# Design review: an antibody Fv against a winged helix-turn-helix protein

A lone tryptophan marks the site on this target, a winged helix-turn-helix domain-containing protein from Betaproteobacteria. It sits in a strand that mixes hydrophobic side chains with glutamates.

Target sequence: MQTIYTDTSNAAQRARLLDRLRTGPVSTFEARKNLEIMHPAGRIKELKDQGHKIEKLWVQEETETGVLHRIALYVLTGGEA

Starting Fv: VH: QVQLQESGPGLVKPSETLSLTCAVSGYSISSGSGWGWIRQPPGKGLEWIGSISYKELTVYNPSLKSRVTISVDTSKNQFSLKLSSVTAADTAVYYCAGPGDKGQSIDNWGQGTLVTVSS VL: QSVLTQPPSVSAAPGQKVTISCSGSSSNIGRFGVSWYQQLPGTAPKRLIYDNNKRPSGIPDRFSGSKSGTSATLGITGLQTGDEADYYCGTLDSRVHYVFGGGTKLEIK

A model of the two together, with the target as the first chain:
């Protein structure tokens, strides 16, 4: 189900991002495109400041042309208690 | 030159905890790379157990996640594996590995140590 | 069952060439770089290929790697009796888990 946002605040963006992170790693591109977050790194920093354990991993991912490109993935590595 | 050496008991009783340590030499474990454990039951294939960064968190194979803990001791330049509630199915050669190239490949492997689960 | 599928065995004569396939999905081979590992009898695995087609220092160019879609291939030319080993493909998946193929035994006859 695609989320329809009613609140464009950073708090609403953090809530969407955290919910997505619980289902798996998310790239900067996915956060912009699918979660409507223009500055995902800022929201990630805020979530980490709130105590969430999120790690940024650099991985090689294939582009549409088959070339490996270095991208960042954000991973929720600590569970919520 | 990075060298990895597994140590720990080679025989563990069923229902107990398998505990292994990997000593890292020629490279500081705190240099920010990922470190991991892989196992291989006799005559079978390789199975990734999990990985840890020295200052961050773990990623575990989902089939083992409930029983696995990987930890780092930077003061000893070591990382470790604990696998609880073992059965005969956990009999395998256990390899430690690293530093990880961001999880893309497994550059260096230890020599491996056989752990047998038997009463 | 292995996440990545490899043939259980392949065989060839000395001096010939062989290929070993590794089949996966869009969430692993189709997304991330593939590595190949050689395991000689009684030894730890050694990395032969990373990032689909790159060789670490010390690996001769008769070992090659390629990828098309969700399948990867290890090529070995000029086969030598010392190449008799198990060969594994490996890669990352979308959950940042590392996954291996089931392994392929290369027999030199």
């Amino acid at each position: 189900m695609q989320t329809i946002y009613t609140d464009t605040s950073n708090a609403a963006q953090r809530a969407r991002l955290l919910d997505r992170l619980r289902t798996g790693p998310v790239s900067t591109f996915e956060a912009r495109k699918n979660l409507e977050i223009m500055h995902p790194a800022g929201r990630i920093k805020e979530l980490k400041d709130q105590g969430h354990k999120i790690e940024k991993l650099w991985v090689q991912e294939e582009t549409e042309t088959g070339v490996l490109h270095r991208i960042a993935l954000y991973v929720l590595t600590g569970g919520e208690a | 030159q990075v060298q990895l050496q597994e140590s720990g008991p080679g025989l563990v009783k069923p229902s107990e905890t398998l505990s292994l340590t990997c000593a890292v030499s020629g490279y500081s474990i705190s240099s920010g790379s990922g470190w991991g454990w892989i196992r291989q039951p006799p005559g079978k294939g390789l199975e990734w157990i999990g990985s840890i960064s020295y200052k961050e968190l773990t990623v575990y194979n989902p089939s083992l996640k409930s029983r696995v803990t990987i930890s780092v001791d930077t003061s000893k330049n070591q990382f470790s594996l604990k696998l609880s509630s073992v059965t005969a199915a956990d009999t395998a050669v256990y390899y430690c590995a690293g530093p990880g190239d961001k999880g893309q490949s497994i550059d260096n492997w230890g020599q491996g140590t056989l752990v047998t689960v038997s009463s | 069952q292995s996440v990545l599928t490899q043939p259980p065995s392949v065989s060839a004569a000395p001096g010939q060439k062989v290929t070993i396939s590794c089949s996966g999905s869009s969430s692993n081979i189709g997304r991330f770089g593939v590595s190949w590992y050689q395991q000689l009898p009684g030894t730890a695995p050694k990395r032969l290929i990373y990032d689909n087609n790159k060789r670490p220092s010390g690996i001769p160019d008769r070992f090659s790697g390629s990828k098309s879609g969700t399948s990867a291939t290890l090529g070995i030319t000029g086969l030598q009796t010392g190449d008799e080993a198990d060969y594994y493909c490996g890669t990352l998946d979308s959950r940042v888990h590392y996954v291996f193929g089931g392994g392929t035994k290369l027999e030199i006859k």

All structures and binding effects described here are computed, not measured. HC and LC denote the binder's heavy and light chains, numbered sequentially rather than by an antibody scheme.

At the start, CDR-H2 lies against target E55 and T77, CDR-H3 follows target W58 to Q60, and CDR-L1 meets target E61 and E62. Both chains close around target V59. This Fv is the first baseline, the running best against which each design is compared.

## HC L57D and HC Q104L

HC L57 in CDR-H2 rests against target T77, and HC Q104 in CDR-H3 against target V59 and Q60. With aspartate and leucine in their places, the design underperforms in silico and is set aside.

No reliable pose emerges. Aspartate may be repelled by nearby target E55, and leucine cannot hydrogen bond through its side chain, but the two effects cannot be separated.

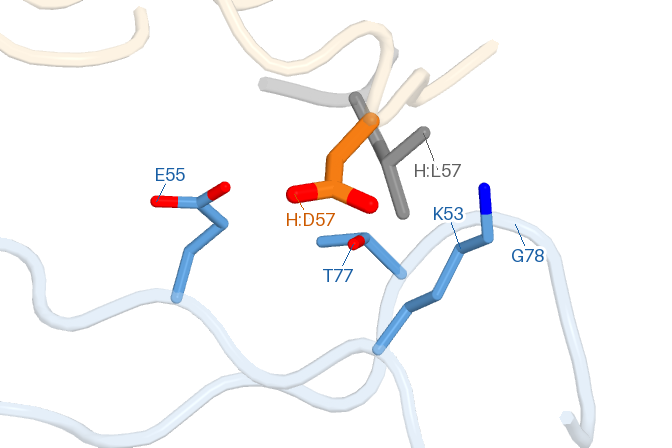
HC L57D, with the old side chain gray, the new one orange, and target K53, E55, T77 and G78 blue. The close-ups each come from a single predicted structure, whose polar contacts are dashed; the text counts only contacts that most of the models share.

## HC E56V

HC E56 in CDR-H2 has no consistent target contact. Valine here is computed to be about neutral, so the baseline stays.

The valine meets target E55 and V75, but the pose shifts: HC L57 leaves target T77, HC Q104 leaves target Q60, and HC K102 moves away from the like-charged target R70. Gains and losses plausibly cancel.

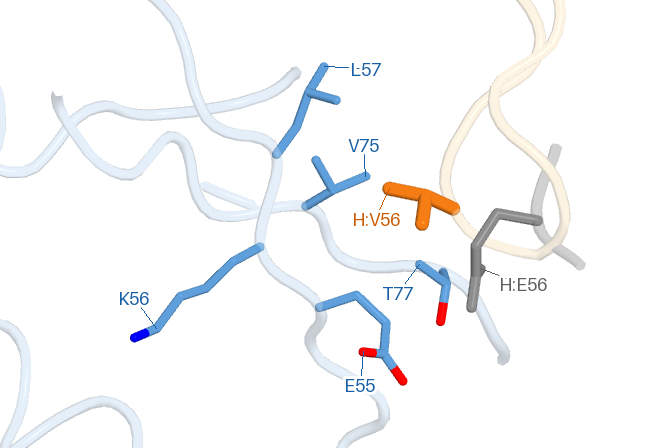
HC E56V near target E55, L57, V75 and T77, with the old binder laid onto the new pose.

## LC F32D and LC L92Q

LC F32 in CDR-L1 covers target V59 and E61, while LC L92 in CDR-L3 touches the same valine. Making both polar is computed to be strongly unfavorable, and neither mutation is kept.

The Fv can no longer be placed with confidence. Target V59 probably loses its hydrophobic cover, and the aspartate would face an acidic neighbor.

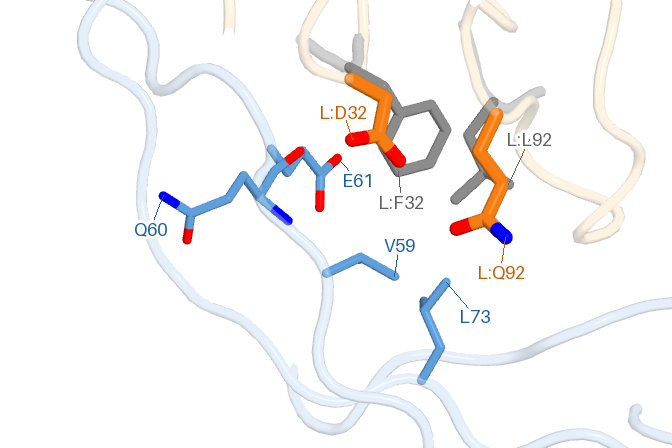
LC F32D and LC L92Q overlaid on the earlier pose, beside target V59, Q60, E61 and L73.

## HC L57F and HC Q104N

HC L57, against target T77, becomes aromatic, and HC Q104, against target V59 and Q60, shortens by a methylene. The design outperforms in silico by a wide margin and becomes the baseline.

HC F57 spreads across target E55, L57, V75 and T77. HC N104 hydrogen bonds to the backbone of target W58 and Q60 while still touching V59. Target Q60 also gains a backbone hydrogen bond with LC G33 and contact with LC D51, and HC K102 is no longer close to target R70. The ring likely fills a broad patch while the shorter amide fits the strand, though neither mutation can be credited alone.

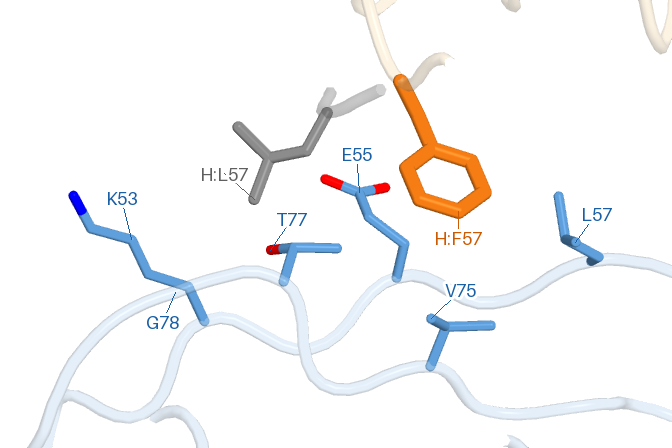
HC L57F among target E55, L57, V75 and T77.

## HC K55S and LC L92I

HC K55 in CDR-H2 only grazes target E55, and LC L92 leans on target V59. Serine and isoleucine together are expected to help, and both join the baseline.

HC S55 hydrogen bonds to target E55, while LC I92 keeps the valine contact. A short, well-placed hydroxyl may be worth more than a flexible, loosely engaged charge, although the isoleucine's shape could also contribute.

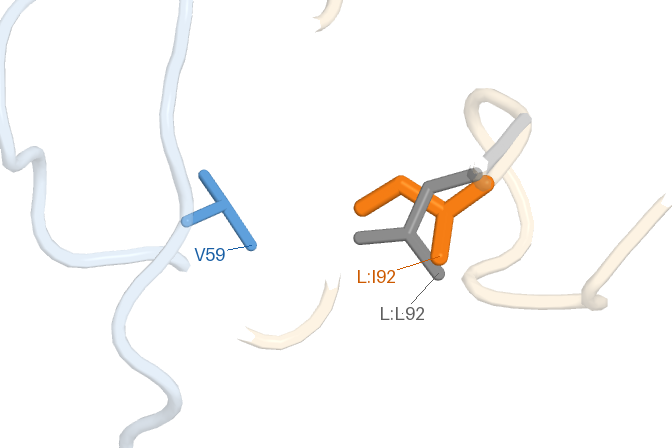
LC L92I beside target V59.

## LC G30S and LC F32M

In CDR-L1, LC G30 brushes target E62, and LC F32 lies over target V59 and E61. The design with serine and methionine is expected to be a much weaker binder and is dropped.

Both new residues keep the same partners, so the contacts do not explain the loss. The ring's flat shape or glycine's backbone freedom may matter.

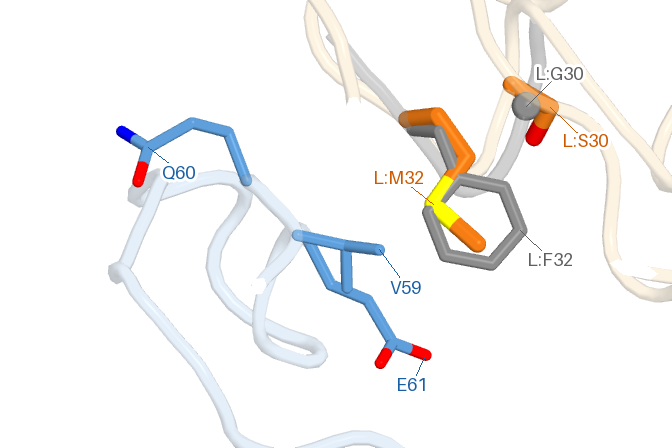
LC F32M and LC G30S with target V59, Q60 and E61.

## LC G33R

LC G33 in CDR-L1 shares a backbone hydrogen bond with target Q60. Arginine here is expected to hurt badly, leaving the baseline unchanged.

The prediction settles on no dependable pose. Such a close approach between backbones probably leaves no room for a long side chain.

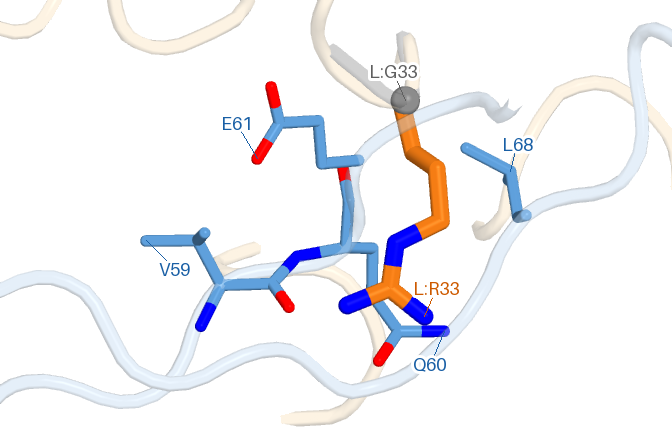
LC G33R superimposed on the earlier pose, with target V59, Q60, E61 and L68.

## HC N104L and LC D51V

In the current baseline, HC N104 touches target Q60 and hydrogen bonds to its backbone. LC D51 in CDR-L2 also hydrogen bonds to that glutamine and contacts target L68. Replacing both with hydrophobic residues is computed to be highly unfavorable, and the pair is discarded.

There is no trustworthy pose to inspect, but neither new side chain could supply the hydrogen bonds around target Q60, which is a likely cause.

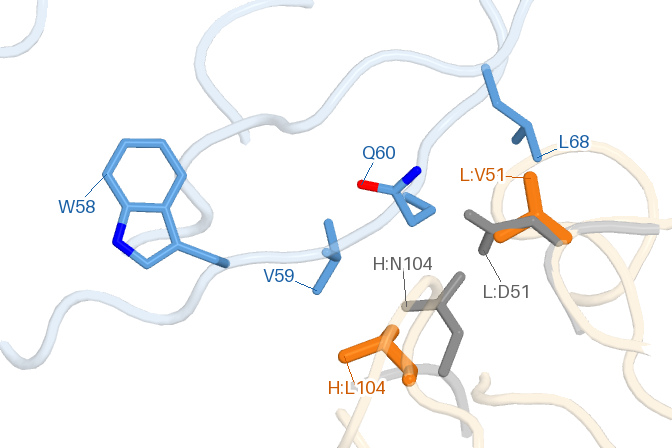
HC N104L and LC D51V placed on the earlier pose, near target W58, V59, Q60 and L68.

## HC F57K and HC G103L

HC F57 spans target E55, L57, V75 and T77, while HC G103 in CDR-H3 skims target W58. With lysine and leucine, the design underperforms sharply in silico and is not retained.

HC K57 still reaches target E55 and T77 but loses the hydrophobic L57 and V75. HC L103 contacts target L57 and forms a backbone hydrogen bond with target W58, and HC K102 now touches target R70. Losing the ring and bringing positive charges together may outweigh the additions.

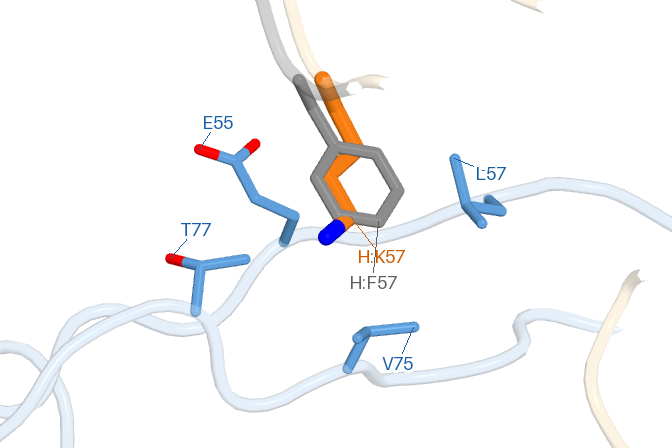
HC F57K facing target E55, L57, V75 and T77.

## HC K102T

HC K102 in CDR-H3 rests against target Q60 in the baseline. With threonine, the Fv is expected to be a stronger binder, and it becomes the new baseline.

HC T102 lies along target W58, V59 and Q60. Around it, HC D101 gains a salt bridge to target R70, HC G103 a backbone hydrogen bond with target W58, and HC N104 renewed contact with target V59. This mutation alone accounts for the gain, probably because a compact, neutral residue lets the loop settle against the strand.

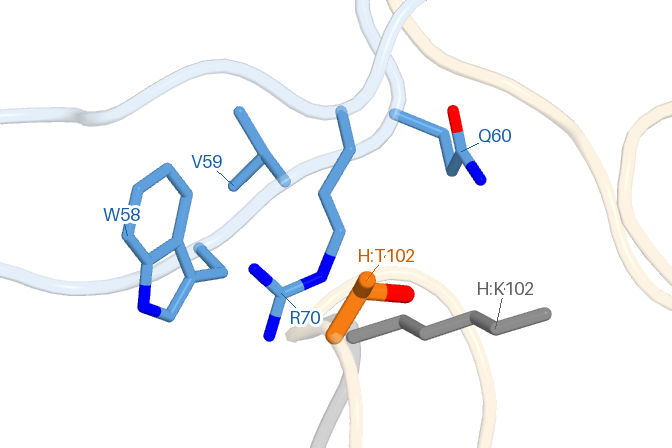
HC K102T with target W58, V59, Q60 and R70.

## HC N104M and LC S94V

HC N104 contacts target V59 and Q60 and hydrogen bonds to the latter's backbone, while LC S94 in CDR-L3 hardly reaches target P25. Methionine and valine are expected to hurt considerably, so the baseline holds.

HC M104 keeps only target V59. HC T102 loses target W58 and V59, and HC G103 loses its backbone bond. Since LC V94 stays peripheral, the missing amide is the likelier cause.

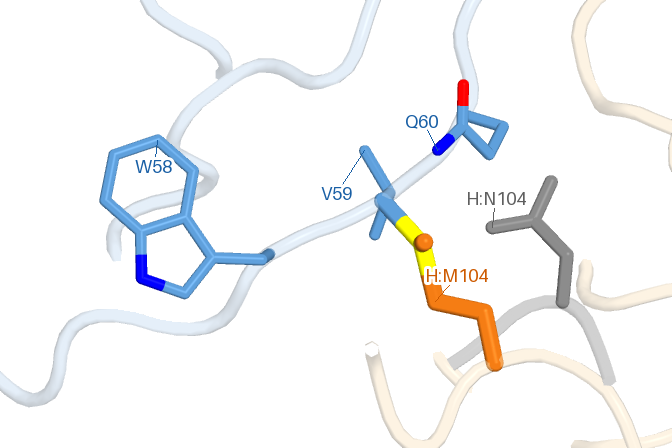
HC N104M alongside target W58, V59 and Q60.

## HC Y54D

HC Y54 in CDR-H2 makes no lasting contact with the target. The aspartate design performs about level with the baseline in silico and is not adopted.

The aspartate finds no steady partner either, suggesting that this position lies outside the interface.

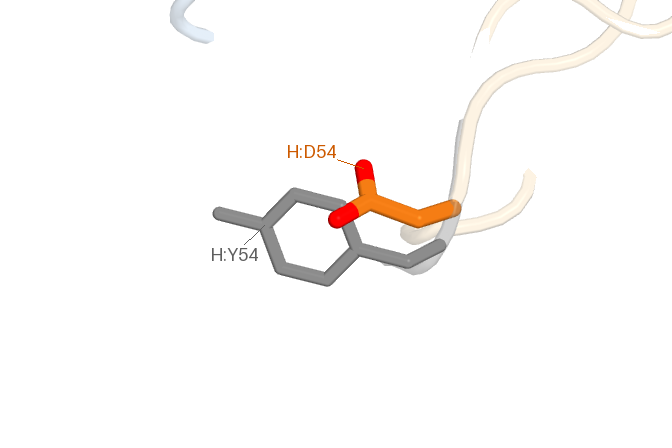
HC Y54D, with no target residue near enough to show.

## LC R31F and LC G33R

LC R31 in CDR-L1 forms salt bridges with target E30 and E61 and a backbone hydrogen bond with target E62. LC G33 pairs with the backbone of target Q60. Phenylalanine and arginine here are computed to be very unfavorable and are not carried forward.

No convincing pose results. LC G33R is damaging enough on its own, so the cost of removing the salt bridges remains unknown.

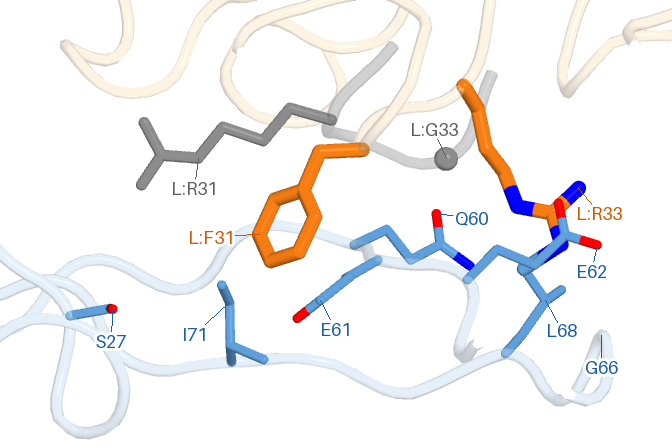
LC R31F and LC G33R near target Q60, E61, E62 and L68.

## LC F32E and LC D51N

LC F32 covers target V59 and E61, and LC D51 engages target Q60 and L68. Glutamate and asparagine give what is expected to be a far weaker binder, and the baseline stands.

The binding geometry is uncertain. Glutamate may be repelled by target E61, while asparagine may alter the hydrogen bonding to target Q60.

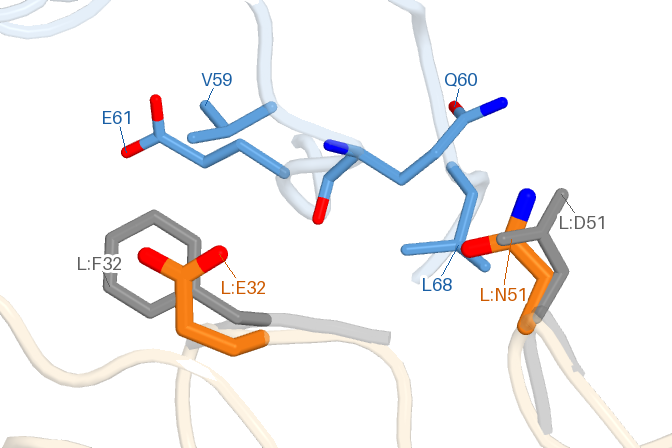
LC F32E and LC D51N mapped onto the earlier pose, with target V59, Q60, E61 and L68.

## LC R95Y

LC R95 in CDR-L3 has only glancing contact with target P25 in the baseline. Tyrosine is expected to make little difference, and arginine stays.

The ring grazes the same proline, so this edge position probably contributes little.

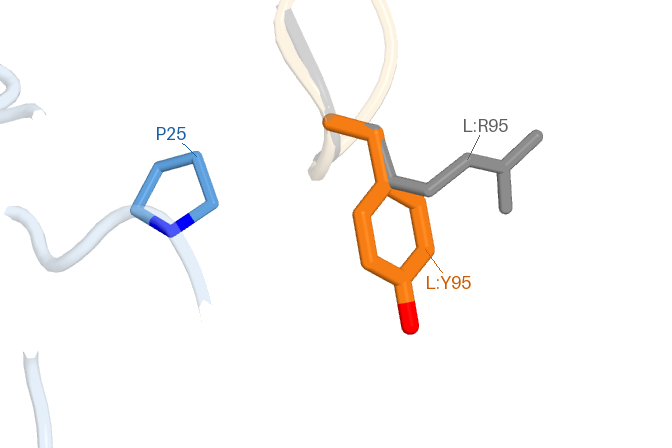
LC R95Y next to target P25.

## LC F32I and LC D51S

Isoleucine replaces LC F32 over target V59 and E61, and serine replaces LC D51 beside target Q60 and L68. The design underperforms heavily in silico and is set aside.

Its pose cannot be assigned reliably. Isoleucine may not reproduce the ring's broad face, and serine may be too short to reach target Q60.

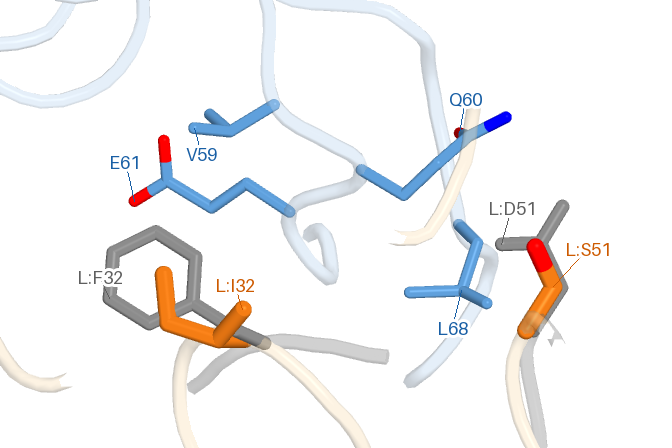
LC F32I and LC D51S laid onto the earlier pose, beside target V59, Q60, E61 and L68.

## The resulting Fv

The best design carries HC K55S, L57F, K102T and Q104N, together with LC L92I. It is expected to be a much stronger binder than the start, and its interface is predicted with confidence.

Final Fv: VH: QVQLQESGPGLVKPSETLSLTCAVSGYSISSGSGWGWIRQPPGKGLEWIGSISYSEFTVYNPSLKSRVTISVDTSKNQFSLKLSSVTAADTAVYYCAGPGDTGNSIDNWGQGTLVTVSS VL: QSVLTQPPSVSAAPGQKVTISCSGSSSNIGRFGVSWYQQLPGTAPKRLIYDNNKRPSGIPDRFSGSKSGTSATLGITGLQTGDEADYYCGTIDSRVHYVFGGGTKLEIK

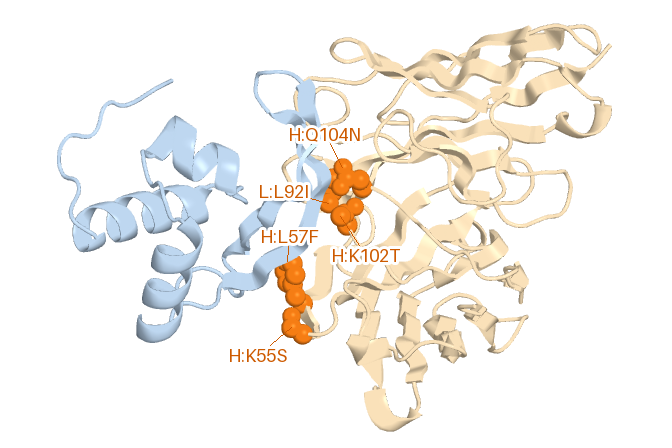
The final complex, with the target pale blue, the binder pale orange, and side chains that differ from the start as orange spheres.

## What this target wants

The predictions favor a binder that lies close along the target strand and hydrogen bonds to its backbone, through HC G103 at target W58 and through HC N104 and LC G33 at target Q60. A compact, neutral threonine at HC 102 supports this fit, with acidic HC D101 reaching target R70.

They also favor hydrophobic cover: aromatic HC F57 over target V75 and T77, aromatic LC F32 and aliphatic LC I92 around target V59, and LC V96 against target P25, L57 and L73. Polar partners complete the modelled interface, with HC S55 at target E55, LC D51 at target Q60, and basic LC R31 and K67 facing target E30, E61 and E62.

The predictions argue against bulk at LC 33, charge at HC 57, hydrophobic residues at HC 104, and replacing LC F32 or LC D51. Only the first warning rests on an isolated mutation, to arginine, while the rest come from pairs. HC 54, HC 56 and LC 95 tolerate the mutations tried but show no clear computed gain.